Designing a nanobody against 7,8-dihydroneopterin aldolase

Target, 7,8-dihydroneopterin aldolase: MDKVYVTGLKVDAYIGVYDWEHEQTQPLILDLEMDWDHRKAAESEQLNDALDYDALSQAVIQFIQARPRALIETIAEEVAQLILQQFKTPRVRVKVAKPQAVPAAQYTAVEIVRSQVR

Starting nanobody, numbered sequentially along its chain: DVQLVESGGGLVQPGGSLRLSCAASGFTFDTWLMGWFRQAPGKEREFIGAIFVLVGIPFYAISEKGRFTISRDNSKNTLYLQMNSLRPEDTAVYYCAKADEVPKDIYKDYDYWGQGTLVTVSS

Predicted structure:
């Protein structure tokens, strides 16, 4: 299946369960992969036939930044449902990386794959 | 054509509760956000909170202290604001608003606005 990628999307978010995490934002890095057949857009050269990755990226940023979450698992799940419901993609892979979670690691991350039901 | 009609405002004593309703008509399924704002006499319009309509997830202004709850009834196409522990400084005209596309600023850039409902908190 053809794909659209949004890779390395940086979002400053309130994330975590510790007191210091409630007092300041942390960077999160998202990798998003959406199933999308590109043949129609390639033939027509019409933006409406392509997945609007700019709108998708802004929606994801705003959605994450609108409220704090305790777990990156929650962010991954909610972002996947947002993308599936708001954009016409049958399947999305969402990876959420938290660079500051373990100082000895470059990041910790969760990754999920979700599809339209039916 | 989109219409938003607020109701449920009125006079309430300090410490009381009130539930505002916003009936939306004309267009419902492509909505990104619905939200509540208020404007007290002589003050700028203030964001209270909003809901991401399709996923049903609410969020609130940082200044909000947890006295207000936003919910939506999809079967009635109605947005609610439950206000508890009301204080005289909550006296304002309360507005419902709707954004159909991702706005530049989710705290103010909404496409459609109701005419407002007055809430007065006084003894």
């Amino acid at each position: 299946m053809d794909k659209v990628y949004v890779t390395g999307l940086k979002v400053d978010a309130y994330i975590g369960v510790y007191d210091w995490e409630h007092e300041q934002t942390q960077p999160l890095i998202l990798d998003l992969e959406m199933d999308w057949d590109h043949r129609k857009a390639a033939e027509s050269e019409q933006l409406n036939d392509a997945l609007d990755y700019d709108a998708l990226s802004q929606a994801v940023i705003q959605f994450i930044q609108a409220r704090p979450r305790a777990l990156i698992e929650t962010i991954a799940e909610e972002v996947a449902q947002l993308i599936l419901q708001q954009f016409k993609t049958p399947r999305v892979r969402v990876k959420v990386a938290k660079p500051q979670a373990v100082p000895a690691a470059q990041y910790t991350a969760v990754e999920i794959v979700r599809s339209q039901v039916r | 054509d989109v219409q938003l009609v607020e109701s449920g405002g009125g006079l309430v004593q300090p410490g009381g509760s009130l539930r505002l309703s916003c009936a939306a008509s004309g267009f419902t399924f492509d909505t990104w956000l619905m939200g509540w704002f208020r404007q007290a006499p002589g003050k700028e319009r203030e964001f209270i909170g909003a809901i991401f309509v399709l996923v049903g997830i609410p969020f609130y202004a940082i200044s909000e202290k947890g006295r207000f709850t936003i919910s939506r009834d999809n079967s009635k196409n109605t947005l609610y604001l439950q206000m508890n522990s009301l204080r005289p400084e909550d006296t304002a005209v309360y507005y419902c608003a709707k954004a159909d596309e991702v706005p530049k600023d989710i705290y103010k850039d909404y496409d459609y606005w109701g005419q407002g409902t007055l809430v007065t908190v006084s003894s």

All structures and binding changes here are a computational model's predictions, not measurements.

1. The first step is W32L+F52W+I106P. In the nanobody, W32 (CDR1) rests on target A59, L82 and Q86, F52 (CDR2) on target F63 and A66, and I106 (CDR3) on target Q62 and A66. The combination is predicted to diminish binding, so the starting design remains the parent. The variant cannot be placed reliably on the target, and no one substitution can be blamed.

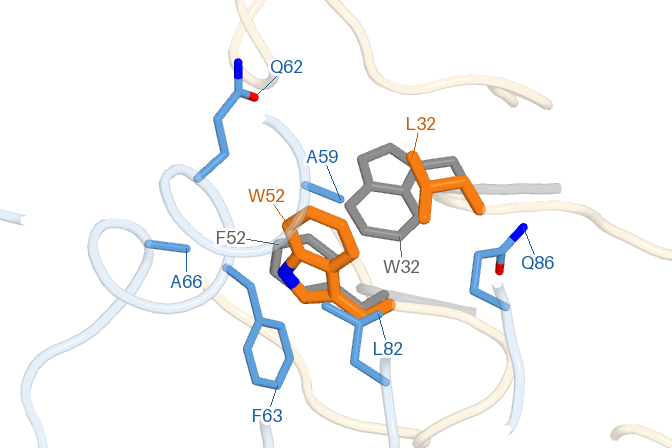
F52W and W32L near target A59, F63, A66 and L82, with old side chains gray, new ones orange and target residues blue. In every panel, a dashed line is a polar contact in that particular model; a bond that most other predictions lack is treated as absent in the text.

2. In F29S+I106P+Y107R, the old F29 (CDR1) has no lasting target contact, I106 meets target Q62 and A66, and Y107 (CDR3) grazes target Q65. This step is predicted to boost binding greatly and becomes the parent. S29 makes no steady contact either, P106 lies against target Q62, and R107 hydrogen-bonds to the backbone of target A66. Binder P103 also gains packing against target Q62. Proline may stiffen the loop while arginine reaches a backbone carbonyl, but their contributions are not separated here.

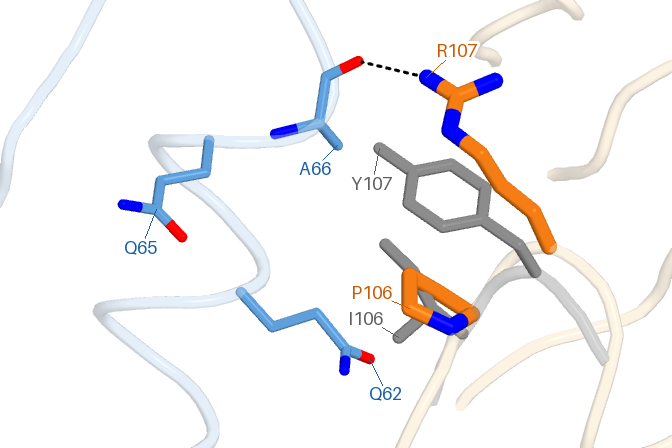
I106P and Y107R beside target Q62, Q65 and A66.

3. W32L alone replaces a ring that covers target A59, L82 and Q86 and, in this parent, hydrogen-bonds to target Q62. It is expected to hurt badly and is dropped. No dependable binding arrangement emerges. Leucine is hydrophobic too, but probably cannot span the same surface, and its side chain has no hydrogen-bond donor.

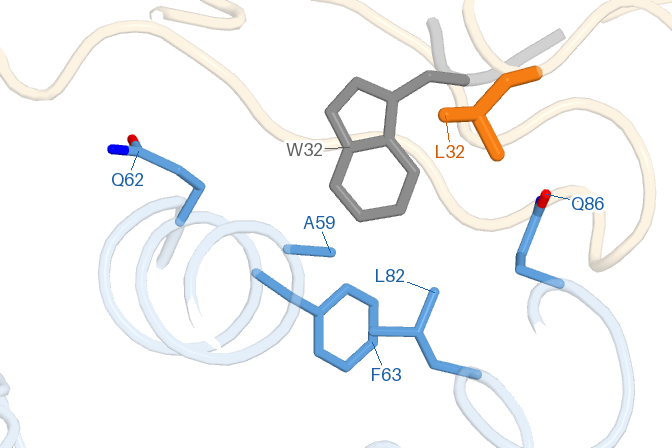
W32L with target A59, Q62, L82 and Q86.

4. F52M+P58W+P106T alters two loops. Binder F52 sits against target F63 and A66, P58 (CDR2) brushes target R67, and P106 leans on target Q62. Binding is predicted to weaken sharply, and the parent stays. The variant's placement is uncertain. Losing an aromatic ring or either shape-restricting proline could be responsible.

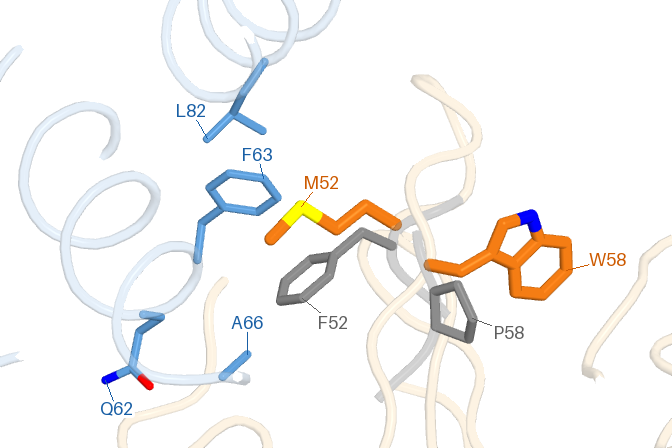
F52M and P58W near target Q62, F63 and A66.

5. V102T changes a CDR3 valine that touches target Q58, A59 and Q62. The substitution is predicted to diminish binding, so valine stays. Threonine keeps both glutamine contacts but loses target A59. The two side chains are similar in size, which suggests that the alanine is better matched by a methyl group than by a hydroxyl.

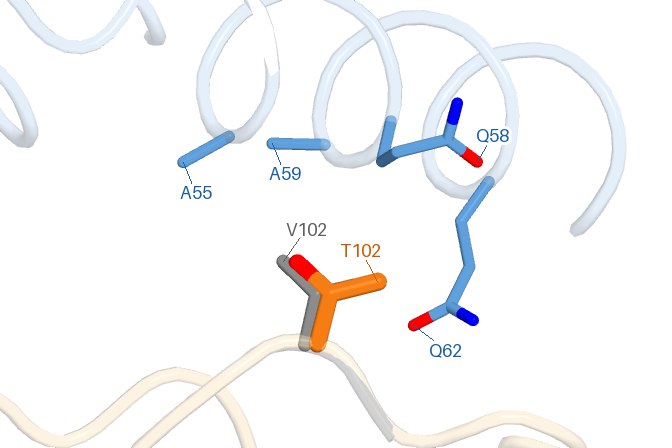
V102T facing target Q58, A59 and Q62.

6. L54V+V55G+I57K falls entirely within CDR2. Binder L54 contacts target Q85 and Q86, V55 contacts target F63, Q81 and L82, and I57 contacts target F63, R67 and E78. This step is expected to hurt severely and is discarded. With no trustworthy model of the complex, the cause is open, although removing so much nonpolar surface around target F63 is a plausible one.

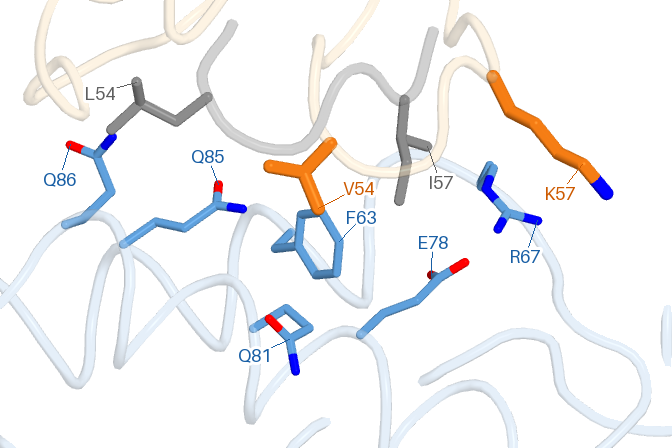
I57K and L54V with target F63, R67, E78, Q85 and Q86.

7. L54M replaces the leucine lying along target Q85 and Q86. It is predicted to strengthen binding and joins the parent. Methionine touches the same two residues, so the contacts alone do not explain the gain. Its longer, unbranched chain may fit the helix surface more closely.

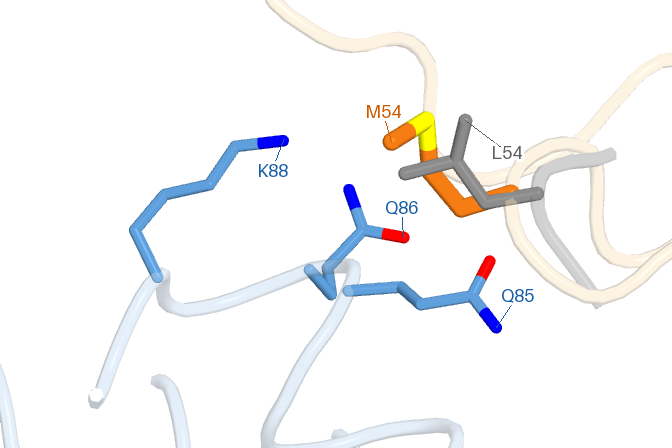
L54M alongside target Q85, Q86 and K88.

8. A99V enlarges a residue at the base of CDR3 that has no persistent contact with the target. The change is expected to help and is carried forward. Valine makes no steady contact either, so any benefit is presumably indirect, perhaps through support of the loop.

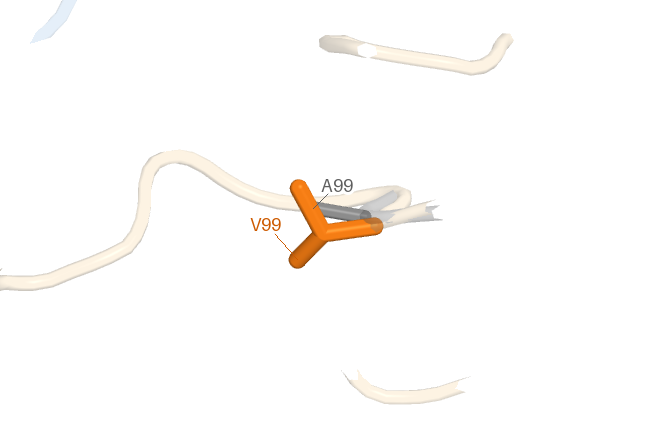
A99V in the nanobody, with no target residue near enough to draw.

9. V55G removes the side chain nestled among target F63, Q81 and L82. Binding is predicted to diminish greatly, and valine is retained. The variant finds no reliable position on the target. Glycine probably leaves a gap in this hydrophobic patch and loosens CDR2, which could also account for step 6.

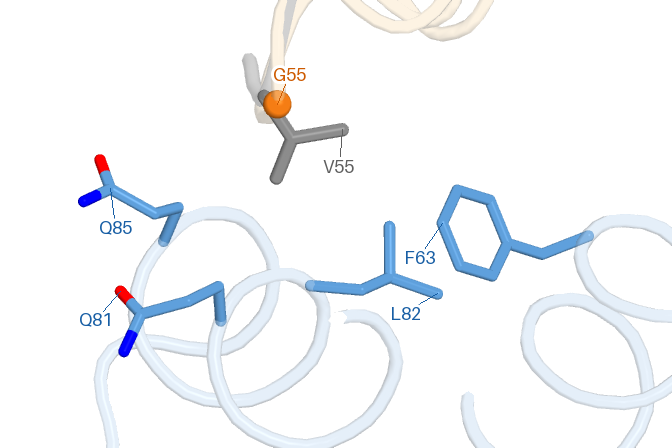
V55G laid onto the parent's pose, with target F63, Q81 and L82.

10. D30W+W32L+V102M replaces binder D30 (CDR1), which forms a salt bridge with target K88, along with W32, on target A59, Q62, L82 and Q86, and V102, on target Q58, A59 and Q62. Together they are expected to hurt a great deal, and none is kept. The new contacts cannot be assigned with confidence. W32L was very costly by itself, so this step says little about the other two.

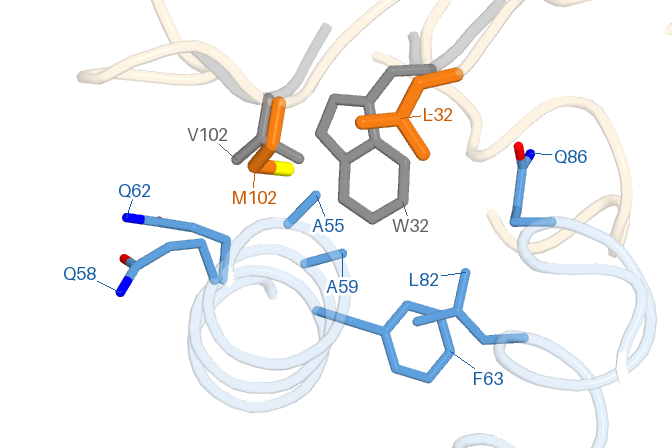
V102M and W32L among target Q58, A59, Q62, L82 and Q86.

11. In T31Y+P106S+R107I, the old T31 (CDR1) skims target Q86, P106 rests on target Q62, and R107 bonds to the backbone of target A66. The set is predicted to weaken binding markedly, leaving the parent unchanged. No convincing complex results. Isoleucine cannot make arginine's side-chain hydrogen bond and serine lacks proline's rigidity, but the added bulk of tyrosine might also matter.

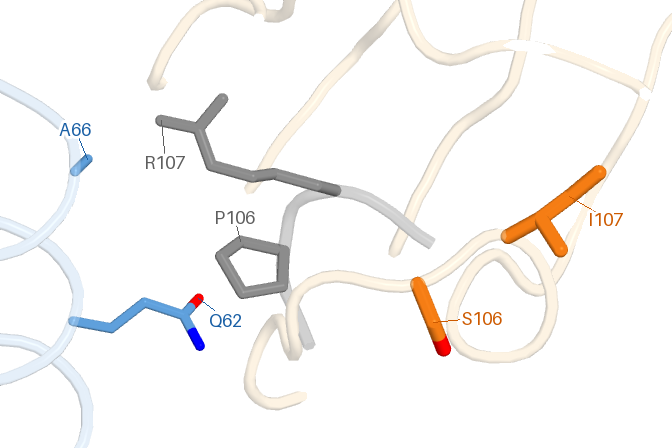
P106S and R107I laid onto the parent's pose, beside target Q62 and A66.

12. P103L+P106Y+R107Y changes three CDR3 residues. Both prolines lie against target Q62, P103 also hydrogen-bonds to it through the backbone, and R107 bonds to target A66. The step is predicted to diminish binding steeply and is set aside. Y106 still meets target Q62, but L103 and Y107 have no stable partners, and binder V102 loses that glutamine. A loss at an unchanged residue suggests that the loop has shifted.

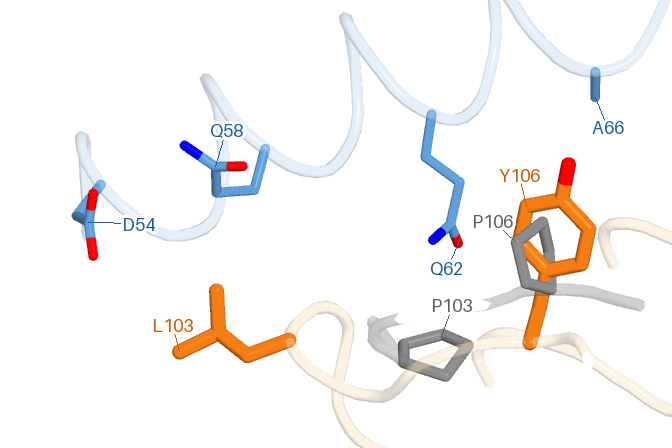
P106Y and P103L near target Q58, Q62 and A66.

13. F52K puts lysine in place of the ring that contacts target F63 and A66. This is expected to hurt substantially, so phenylalanine stays. The variant has no well-defined placement. A flexible, charged side chain is probably a poor partner for two nonpolar residues, since burying its charge would strip away water without compensation.

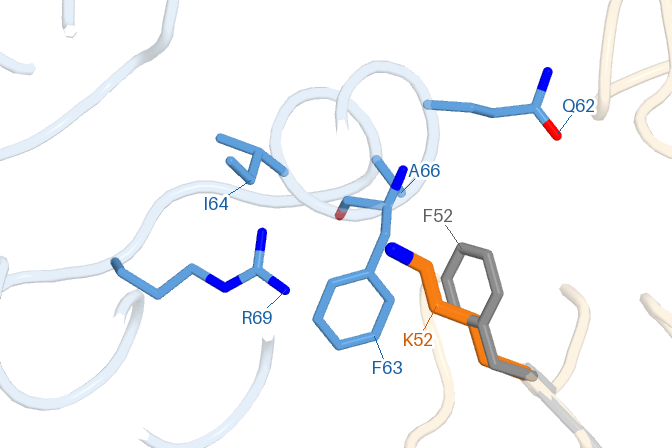
F52K laid onto the parent's pose, near target F63, A66 and R69.

14. V99T+K104R+R107G involves binder V99, without steady target contact, K104, in glancing contact with target Q62, and R107, bonded to target A66. Binding is predicted to weaken, and the parent is kept. T99 stays out of regular contact, R104 only grazes the same glutamine, and G107 loses the hydrogen bond. That loss is the most visible explanation, though it is not isolated.

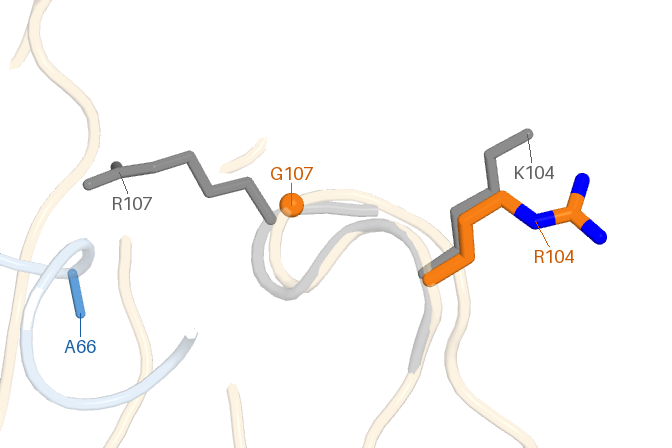
K104R and R107G with target A66.

15. P106S alone exchanges a proline that sits against target Q62. It is predicted to diminish binding heavily and is not adopted. Serine holds no steady contact, binder V102 loses target Q62, and binder R107 loses its bond to target A66. Proline therefore seems to position its neighbours as well as touch the target, and its removal could suffice to explain step 11.

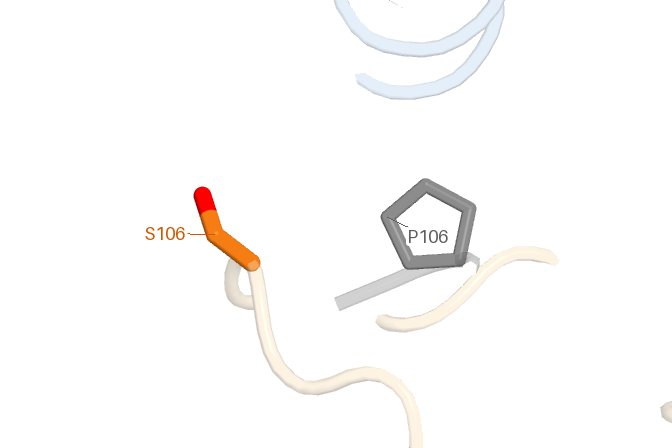
P106S with the parent laid onto the variant's pose, and no target residue near enough to draw.

16. D30S replaces the aspartate paired with target K88. Predicted binding is essentially unchanged, and the parent keeps D30. Serine gives up the salt bridge and merely brushes target Q86. The charge pair apparently adds little, as is common when water competes for both partners.

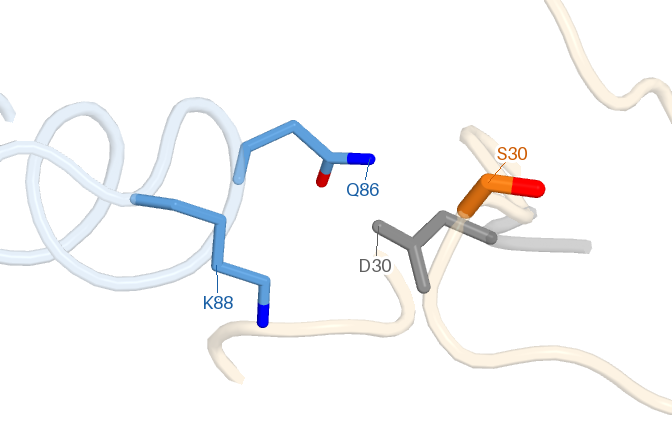
D30S beside target Q86 and K88.

17. P103L alone replaces the proline that both presses against target Q62 and makes a backbone hydrogen bond to it. The substitution is expected to hurt greatly, so proline stays. Leucine preserves the hydrogen bond but loses the packing. The ring's fit, or its restraint on the loop, is probably what matters here.

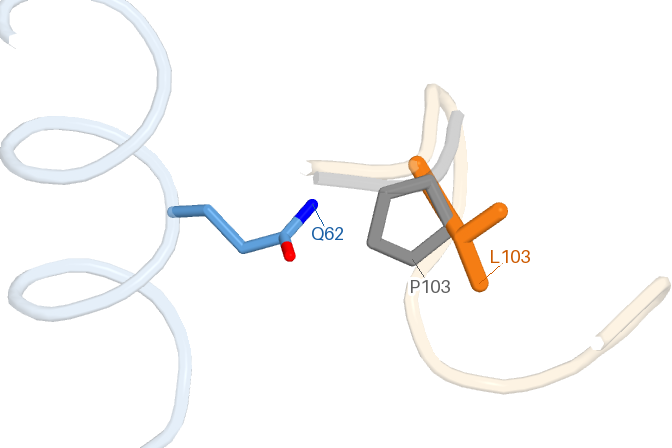
P103L next to target Q62.

The best design carries F29S+L54M+A99V+I106P+Y107R and is predicted to bind far more strongly than the start, with a confidently modelled interface.

Final sequence: DVQLVESGGGLVQPGGSLRLSCAASGFTSDTWLMGWFRQAPGKEREFIGAIFVMVGIPFYAISEKGRFTISRDNSKNTLYLQMNSLRPEDTAVYYCAKVDEVPKDPRKDYDYWGQGTLVTVSS

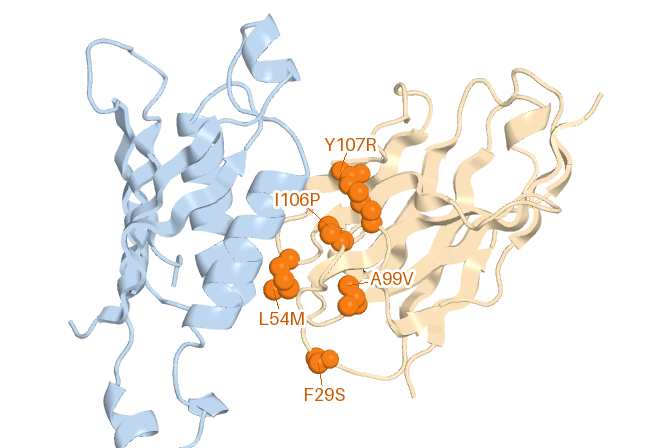
The whole final complex, with the target pale blue, the binder pale orange and side chains that differ from the start as orange spheres.

The predictions favor a binder that covers the target's helical patch around A59, F63, A66 and L82 with aromatic and aliphatic side chains. On the nanobody, that means a broad, hydrogen-bonding ring at W32, a nonpolar ring at F52, and compact hydrophobic groups at V55 and V102. Methionine is preferred to leucine at binder position 54. Binder I57 and F59 complete the patch, though neither is tested alone.

In CDR3, the predictions favor prolines at 103 and 106 against target Q62, and valine over alanine at 99, away from the interface. Binder R107 supplies a hydrogen bond to the backbone of target A66, but its value is inferred only from combined substitutions. The salt bridge from binder D30 appears dispensable. The changes to avoid in the binder are shrinking W32 or V55, putting a charge at 52 or a hydroxyl at 102, and replacing either CDR3 proline.